The target is bL21c, a protein of the large subunit of the chloroplast ribosome. Its site consists mostly of strands, with adjoining loops, and mixes hydrophobic and charged side chains.

Target sequence: MLYAIIEADGKQMWIEPGKYYDVNYIPGEPGDYIQFNKVLVLRQENDIYVGKPCIQSIIIKAKILKHLKSKKITVFKIKPKKNSRKKQGHRQKLTRLLIEEFYNQI

Starting antibody Fv: VH: QVQLVQSGAEVKKPGSSVKVSCKASGYTSTDSYMSWVRQAPGQGLEYLGYIYFSNDYANYNDKFKGRVTITADKSTSTAYMELSSLRSEDTAVYYCARPKGLFGGSGLAVWGQGTMVTVSS VL: DVVMTQSPLSLPVTLGQPASISCRSSQSLLDSNGNNWLYWFQQRPGQSPRRLIYKASNRDSGVPDRFSGSGSGTDFTLKISRVEAEDVGVYYCMQHFPTPATFGQGTKLEIK

Modelled complex:
Amino acid sequence: MLYAIIEADGKQMWIEPGKYYDVNYIPGEPGDYIQFNKVLVLRQENDIYVGKPCIQSIIIKAKILKHLKSKKITVFKIKPKKNSRKKQGHRQKLTRLLIEEFYNQI
Amino acid sequence: QVQLVQSGAEVKKPGSSVKVSCKASGYTSTDSYMSWVRQAPGQGLEYLGYIYFSNDYANYNDKFKGRVTITADKSTSTAYMELSSLRSEDTAVYYCARPKGLFGGSGLAVWGQGTMVTVSS
Amino acid sequence: DVVMTQSPLSLPVTLGQPASISCRSSQSLLDSNGNNWLYWFQQRPGQSPRRLIYKASNRDSGVPDRFSGSGSGTDFTLKISRVEAEDVGVYYCMQHFPTPATFGQGTKLEIK
Repeated sequence: MLYAIIEADGKQMWIEPGKYYDVNYIPGEPGDYIQFNKVLVLRQENDIYVGKPCIQSIIIKAKILKHLKSKKITVFKIKPKKNSRKKQGHRQKLTRLLIEEFYNQI
Repeated sequence: QVQLVQSGAEVKKPGSSVKVSCKASGYTSTDSYMSWVRQAPGQGLEYLGYIYFSNDYANYNDKFKGRVTITADKSTSTAYMELSSLRSEDTAVYYCARPKGLFGGSGLAVWGQGTMVTVSS
Repeated sequence: DVVMTQSPLSLPVTLGQPASISCRSSQSLLDSNGNNWLYWFQQRPGQSPRRLIYKASNRDSGVPDRFSGSGSGTDFTLKISRVEAEDVGVYYCMQHFPTPATFGQGTKLEIK
């Protein structure tokens, strides 16, 4: 069993090689590579490694698959000193990442 | 320490396929993944792709995507590379390589002995 | 793909003298954490490749201390402080970020 728990955008994420995940938008083109360097926990088979706070030797390599938007949500905007309410549709920009490789430099 | 032992040399005709095996042996570490690299006679090294034993996730160099298939048997710690539609330019030594220890990237720390594949009429 | 360019491609050296091999990448290999994703391999005649250096400057265990790596970003160097007869072979640099991993053309080290 191979997985890691990383920190991205202040959130902890469970990730596995070969799986994709949607995260907050990351600038780049489909096919571009990024890395995650805040690896908090790594499990390989029966061994669990816990960072203090991060495991420094582990890098997670991911590929941008595409950009997308989340489900539409409604946002109310109320202006000070004026009794008006403005209804806005909002969709969070997201980036779909394929987790390819857990990388250790040793 | 971990040793990688590959299957023996093969002679193939154009248009056929070859399947090379790579078995990890030594003391009881479980491989995280295995990479494949080839070297044509008198030429440099060329990366083919890798596989994770834990979930059979494979990733390929786009140059070979569609002709190469990498598989694994985690119960025997053995990886396989199959190259189809062989041509004379596929004549090369094929290597498996892996990271060292329980943690290792695709850094190719440990190499197999190589498997010569000759494609000729 | 990232292009890795080695110089020289042929390197005749007198025993006991230093040797230096250059490797240049078509894009920076330096990440935001200060890691350089650059590796050096040695291939002795008739043998499989052997990793010498990882992360540009870190020597693998069992590699003689006469081997050292340096550089950052796009320019990297492998140095052998005193060439020995056993050092004959071909030396490759490799990058492994992004995919696919790519190798330099190789530098053939020979004794004069």

Numbering is sequential along each chain. Binder residues are marked VH or VL, and unmarked residues are the target's. Every structure and outcome here comes from computation, not measurement.

## Variant 1

With isoleucine in place of VH Tyr52, would the binder beat the starting design? Probably not; it is predicted to fall short. The tyrosine rests against Leu2, Pro17 and Glu101 and hydrogen-bonds to the Phe102 backbone. Isoleucine lacks both ring and hydroxyl, and the variant cannot be placed reliably.

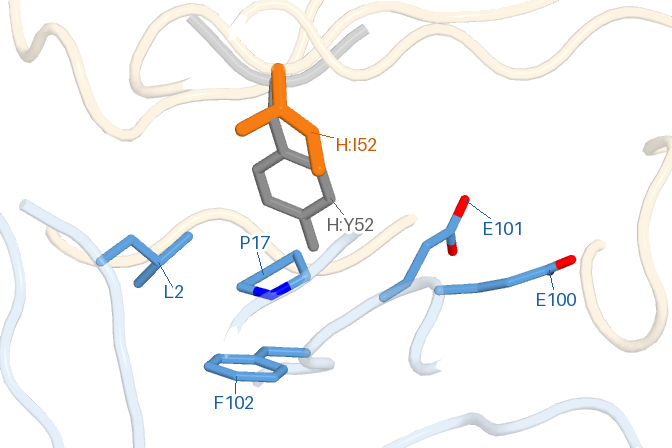
Isoleucine (orange) in place of VH Tyr52 (gray), with the target's Leu2, Pro17, Glu101 and Phe102 (blue). Only one of the repeated predictions is pictured each time, with dashes for its possible hydrogen bonds; only those that persist from model to model count as bonds in the text.

## Variant 2

Would serine in place of VL Thr99 outcompete the running best? Yes, it is predicted to, and the mutation is kept. Serine retains hydrogen bonds to Lys61 and Glu100 and adds others to Tyr33, perhaps fitting better without threonine's methyl group. VH Gly105 also gains a backbone bond with Phe102.

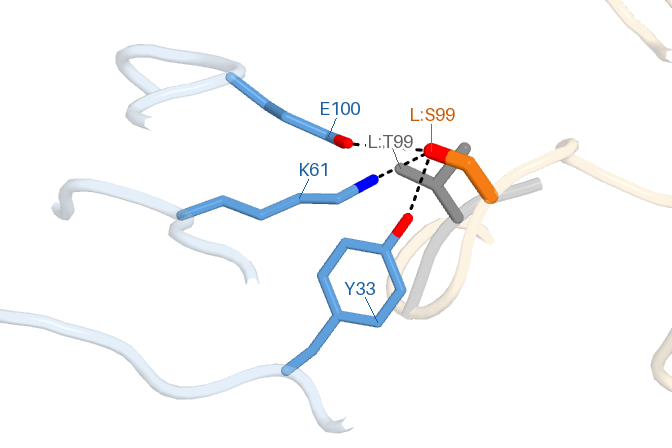
Serine in place of VL Thr99, with Tyr33, Lys61 and Glu100.

## Variant 3

True or false: lysine in place of VH Tyr50 would favor binding? False; predicted binding weakens. Lysine forms a salt bridge with Glu101, but this apparently cannot repay the loss of tyrosine's hydrogen bond to the Glu100 backbone.

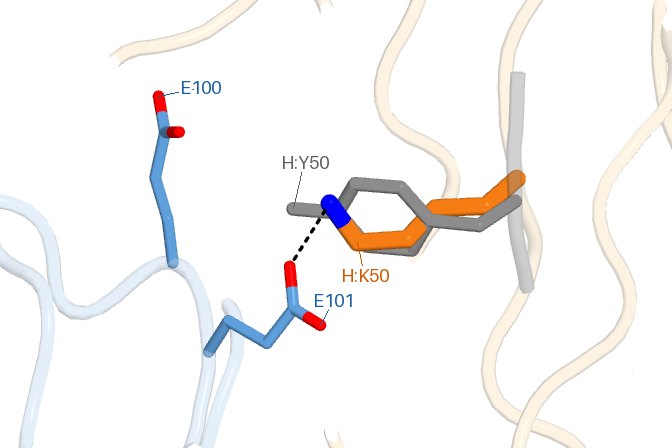
Lysine in place of VH Tyr50, with Glu100 and Glu101.

## Variant 4

Does leucine in place of VH Gly104 undermine the running best? Yes, in the prediction it does. Glycine only grazes Phe102, Tyr103 and Asn104. Leucine leans on Glu101 while VH Tyr50 and VH Tyr52 lose their packing there, suggesting that it displaces them.

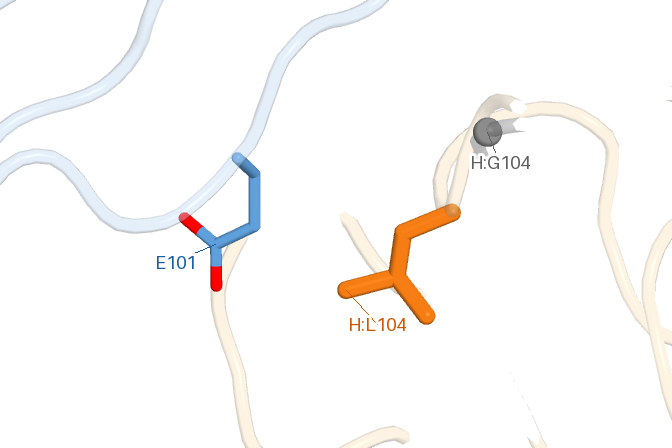
Leucine in place of VH Gly104, with Glu101 and the old binder overlaid on the new pose.

## Variant 5

In which direction do histidine in place of VH Asp31 and aspartate in place of VL Ser99 push binding? Sharply downward, as modelled. The old residues hydrogen-bond to the Met1 and Glu45 backbones and to Tyr33, Lys61 and Glu100, respectively. No dependable pose emerges, and neither mutation can be blamed alone.

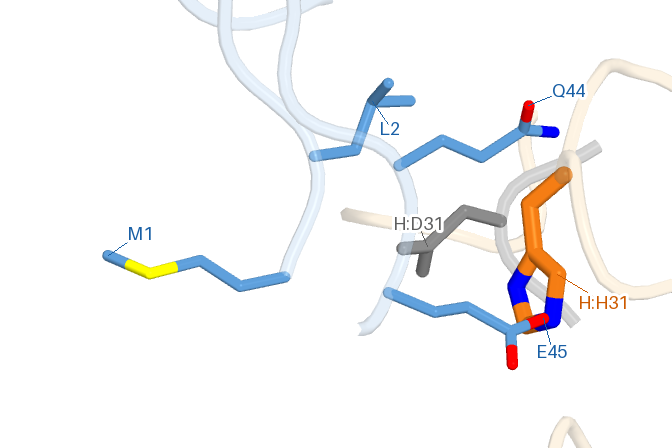
Histidine in place of VH Asp31, overlaid on the earlier pose, with Met1, Leu2, Gln44 and Glu45.

## Variant 6

Suppose arginine stood in place of VL Ser99. Would the binder be poorer? Yes, it is expected to be. Arginine bridges to Glu101 but forfeits serine's hydrogen bonds and brings positive charge near Lys61, which probably repels it.

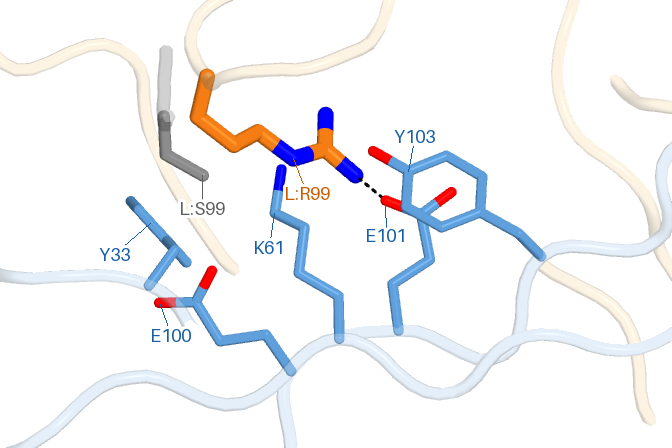
Arginine in place of VL Ser99, with Tyr33, Lys61, Glu100 and Glu101.

## Variant 7

With leucine in place of VH Gly104 and isoleucine in place of VH Ser106, would the variant beat the running best? Most likely, by the prediction, and both are kept.

The old residues scarcely reach the target. In a shifted pose, leucine nestles among Leu2, Leu42, Gln44 and Phe102, isoleucine lies against Glu101, and their backbones hydrogen-bond to Asn104 and Glu101, respectively. Since leucine alone loses, its fit appears to depend on the isoleucine.

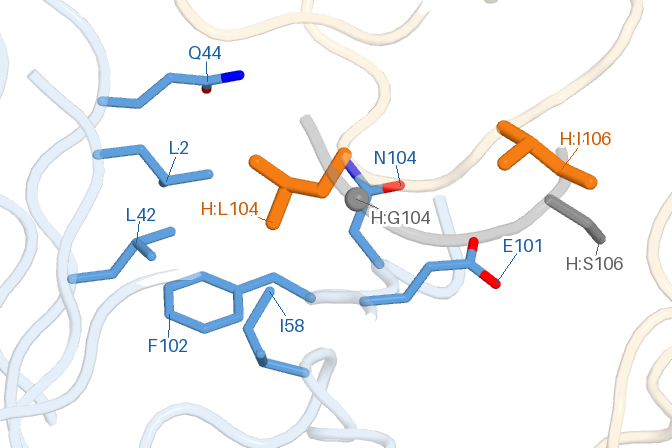
Leucine and isoleucine in place of VH Gly104 and VH Ser106, with Leu2, Leu42, Glu101 and Phe102.

## Variant 8

Would tryptophan in place of VH Tyr57, with arginine in place of VL Pro98, outcompete the running best? No, it is predicted to lose heavily. Tryptophan still meets Gly18 and Leu98, adding Glu100, and arginine still meets Tyr33. These contacts do not explain the drop, though hydrogen bonds to Glu45 and Gln35 disappear elsewhere.

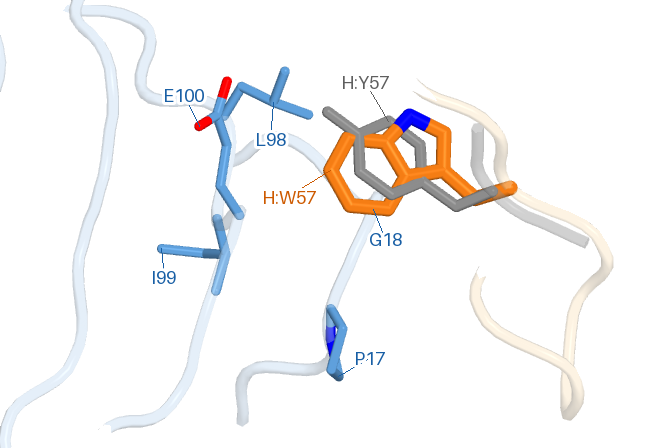
Tryptophan in place of VH Tyr57, with Gly18, Leu98 and Glu100.

## Variant 9

True or false: arginine in place of VH Leu102 would favor binding? True, as computed, and it joins the running best. Arginine preserves leucine's contacts with Gln44, adds a hydrogen bond to that residue's backbone, and forms salt bridges with Glu45 and Asp47. Matching this acidic patch likely explains the gain.

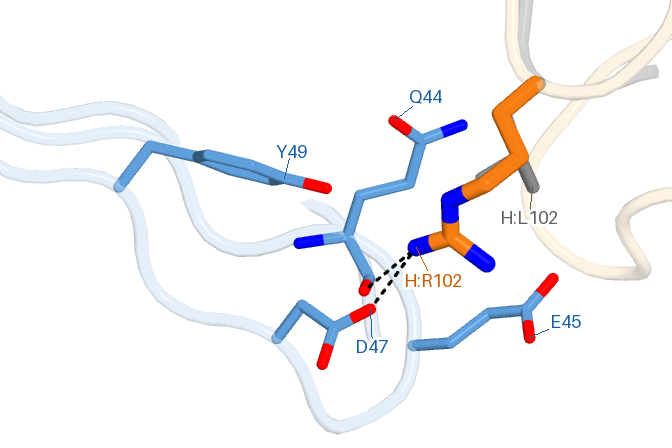
Arginine in place of VH Leu102, with Gln44, Glu45 and Asp47.

## Variant 10

Does glutamate in place of VH Tyr52 undermine the running best? Yes, predicted binding suffers severely, and the pose is uncertain. Glutamate is ill suited to replacing a ring against Leu2 and Pro17, and Glu101 may repel it.

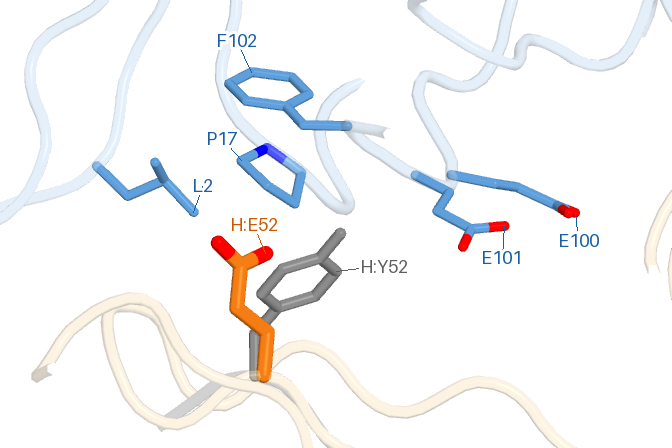
Glutamate in place of VH Tyr52, overlaid on the earlier pose, with Leu2, Pro17 and Glu101.

## Variant 11

In which direction does proline in place of VH Gly105 push binding? Downward, in the prediction. Glycine pairs backbone to backbone with Phe102, whereas proline makes no lasting contact, plausibly because it is rigid and lacks an amide hydrogen.

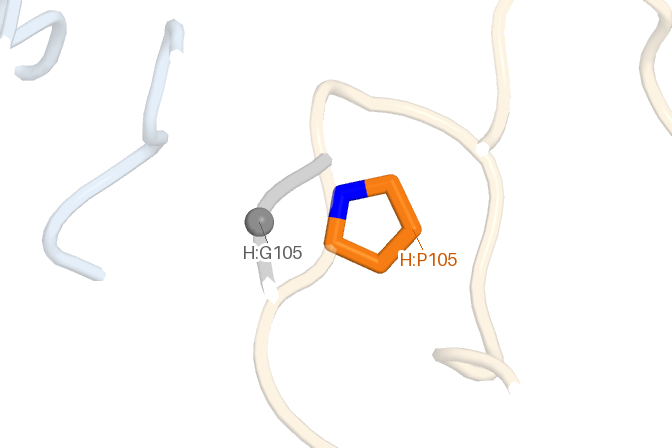
Proline in place of VH Gly105, with the old binder overlaid on the new pose and no target residue near enough to draw.

## Variant 12

Suppose lysine stood in place of VH Asn59 and tyrosine in place of VH Leu104. Would the binder be poorer? Yes, far poorer, as modelled. Lysine turns a hydrogen bond with Glu100 into a salt bridge but approaches the like-charged Lys63. Tyrosine, perhaps too bulky, leaves leucine's hydrophobic patch. Either mutation could be responsible.

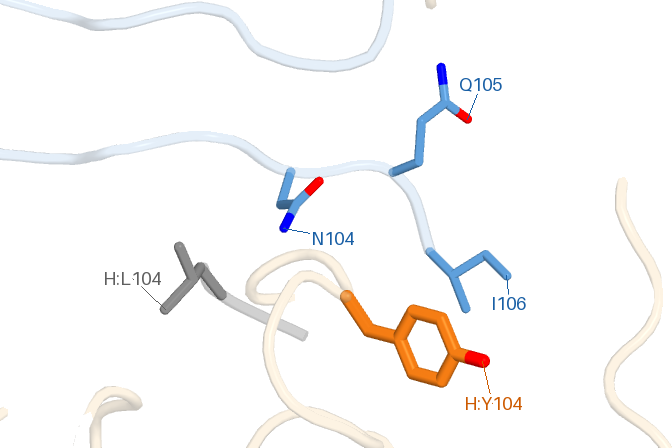
Tyrosine in place of VH Leu104, with Asn104, Gln105 and Ile106, the old binder overlaid on the new pose.

## Variant 13

With arginine in place of VH Tyr57, would the variant beat the running best? Probably not; it is predicted to fall far short. Tyrosine covers Pro17, Gly18 and Glu100. Of these, arginine retains only Gly18, and it lies against Lys19, where repulsion is likely.

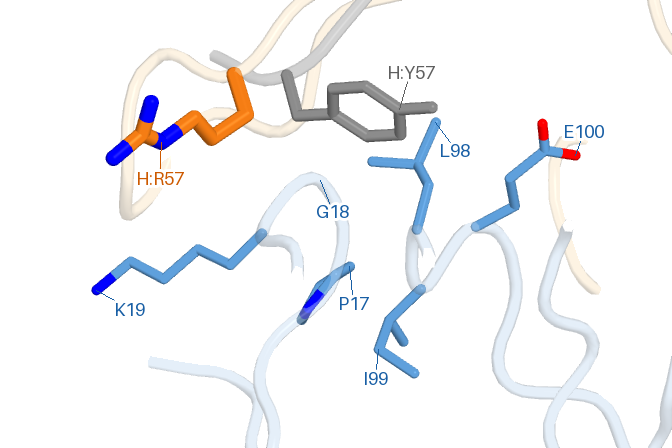
Arginine in place of VH Tyr57, with Pro17, Gly18, Lys19 and Glu100.

## Variant 14

Would threonine in place of VH Tyr50, with leucine in place of VH Ile106, outcompete the running best? No, a large loss is predicted. The shorter threonine misses the Glu100 backbone, leucine trades Glu101 for Tyr103, and VH Gly105 loses its bond with Phe102. The two mutations' effects cannot be separated.

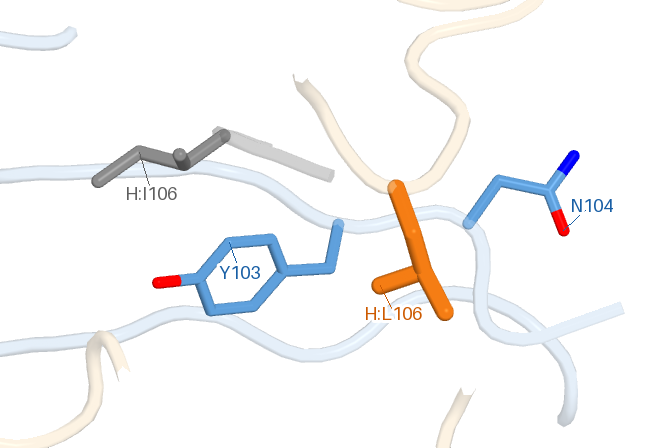
Leucine in place of VH Ile106, with Tyr103 and Asn104, the old binder overlaid on the new pose.

## Variant 15

True or false: glycine in place of VH Leu104 would favor binding? False; computed binding declines. Glycine gives up the packing against Leu2, Leu42, Gln44 and Phe102, and VH Arg102 loses its bridge to Glu45. With VH Ile106 present, the leucine appears to earn its place.

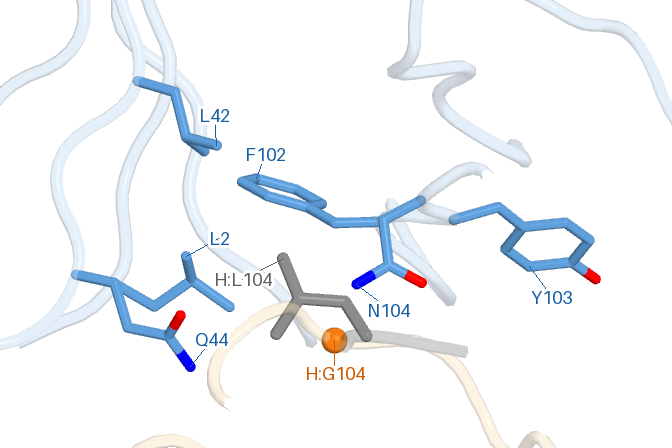
Glycine in place of VH Leu104, with Leu2, Leu42, Gln44 and Phe102.

## What the target wants

The overall best is variant 9, carrying VL Ser99, VH Arg102, VH Leu104 and VH Ile106. It is predicted to bind far better than the start, with moderate confidence in the modelled interface.

Final sequence: VH: QVQLVQSGAEVKKPGSSVKVSCKASGYTSTDSYMSWVRQAPGQGLEYLGYIYFSNDYANYNDKFKGRVTITADKSTSTAYMELSSLRSEDTAVYYCARPKGRFLGIGLAVWGQGTMVTVSS VL: DVVMTQSPLSLPVTLGQPASISCRSSQSLLDSNGNNWLYWFQQRPGQSPRRLIYKASNRDSGVPDRFSGSGSGTDFTLKISRVEAEDVGVYYCMQHFPSPATFGQGTKLEIK

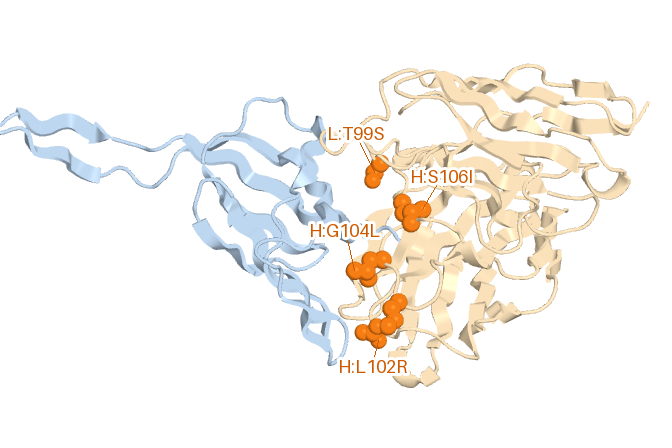
The final complex, with the target pale blue, the binder pale orange and mutated side chains as orange spheres.

The predictions favor a VH CDR3 with arginine at 102 facing Glu45 and Asp47, leucine at 104 on the hydrophobic patch, isoleucine at 106 against Glu101, and glycine at 105 pairing with the Phe102 backbone. Around it, they favor tyrosines at VH 50, 52 and 57 for ring packing or bonds to the target's backbone, and a small hydroxyl side chain at VL 99.

They disfavor losing the ring at VH 52, proline at VH 105, and positive charges near Lys19 or Lys61. A new salt bridge appears to help when it adds to existing contacts, but not when it replaces them.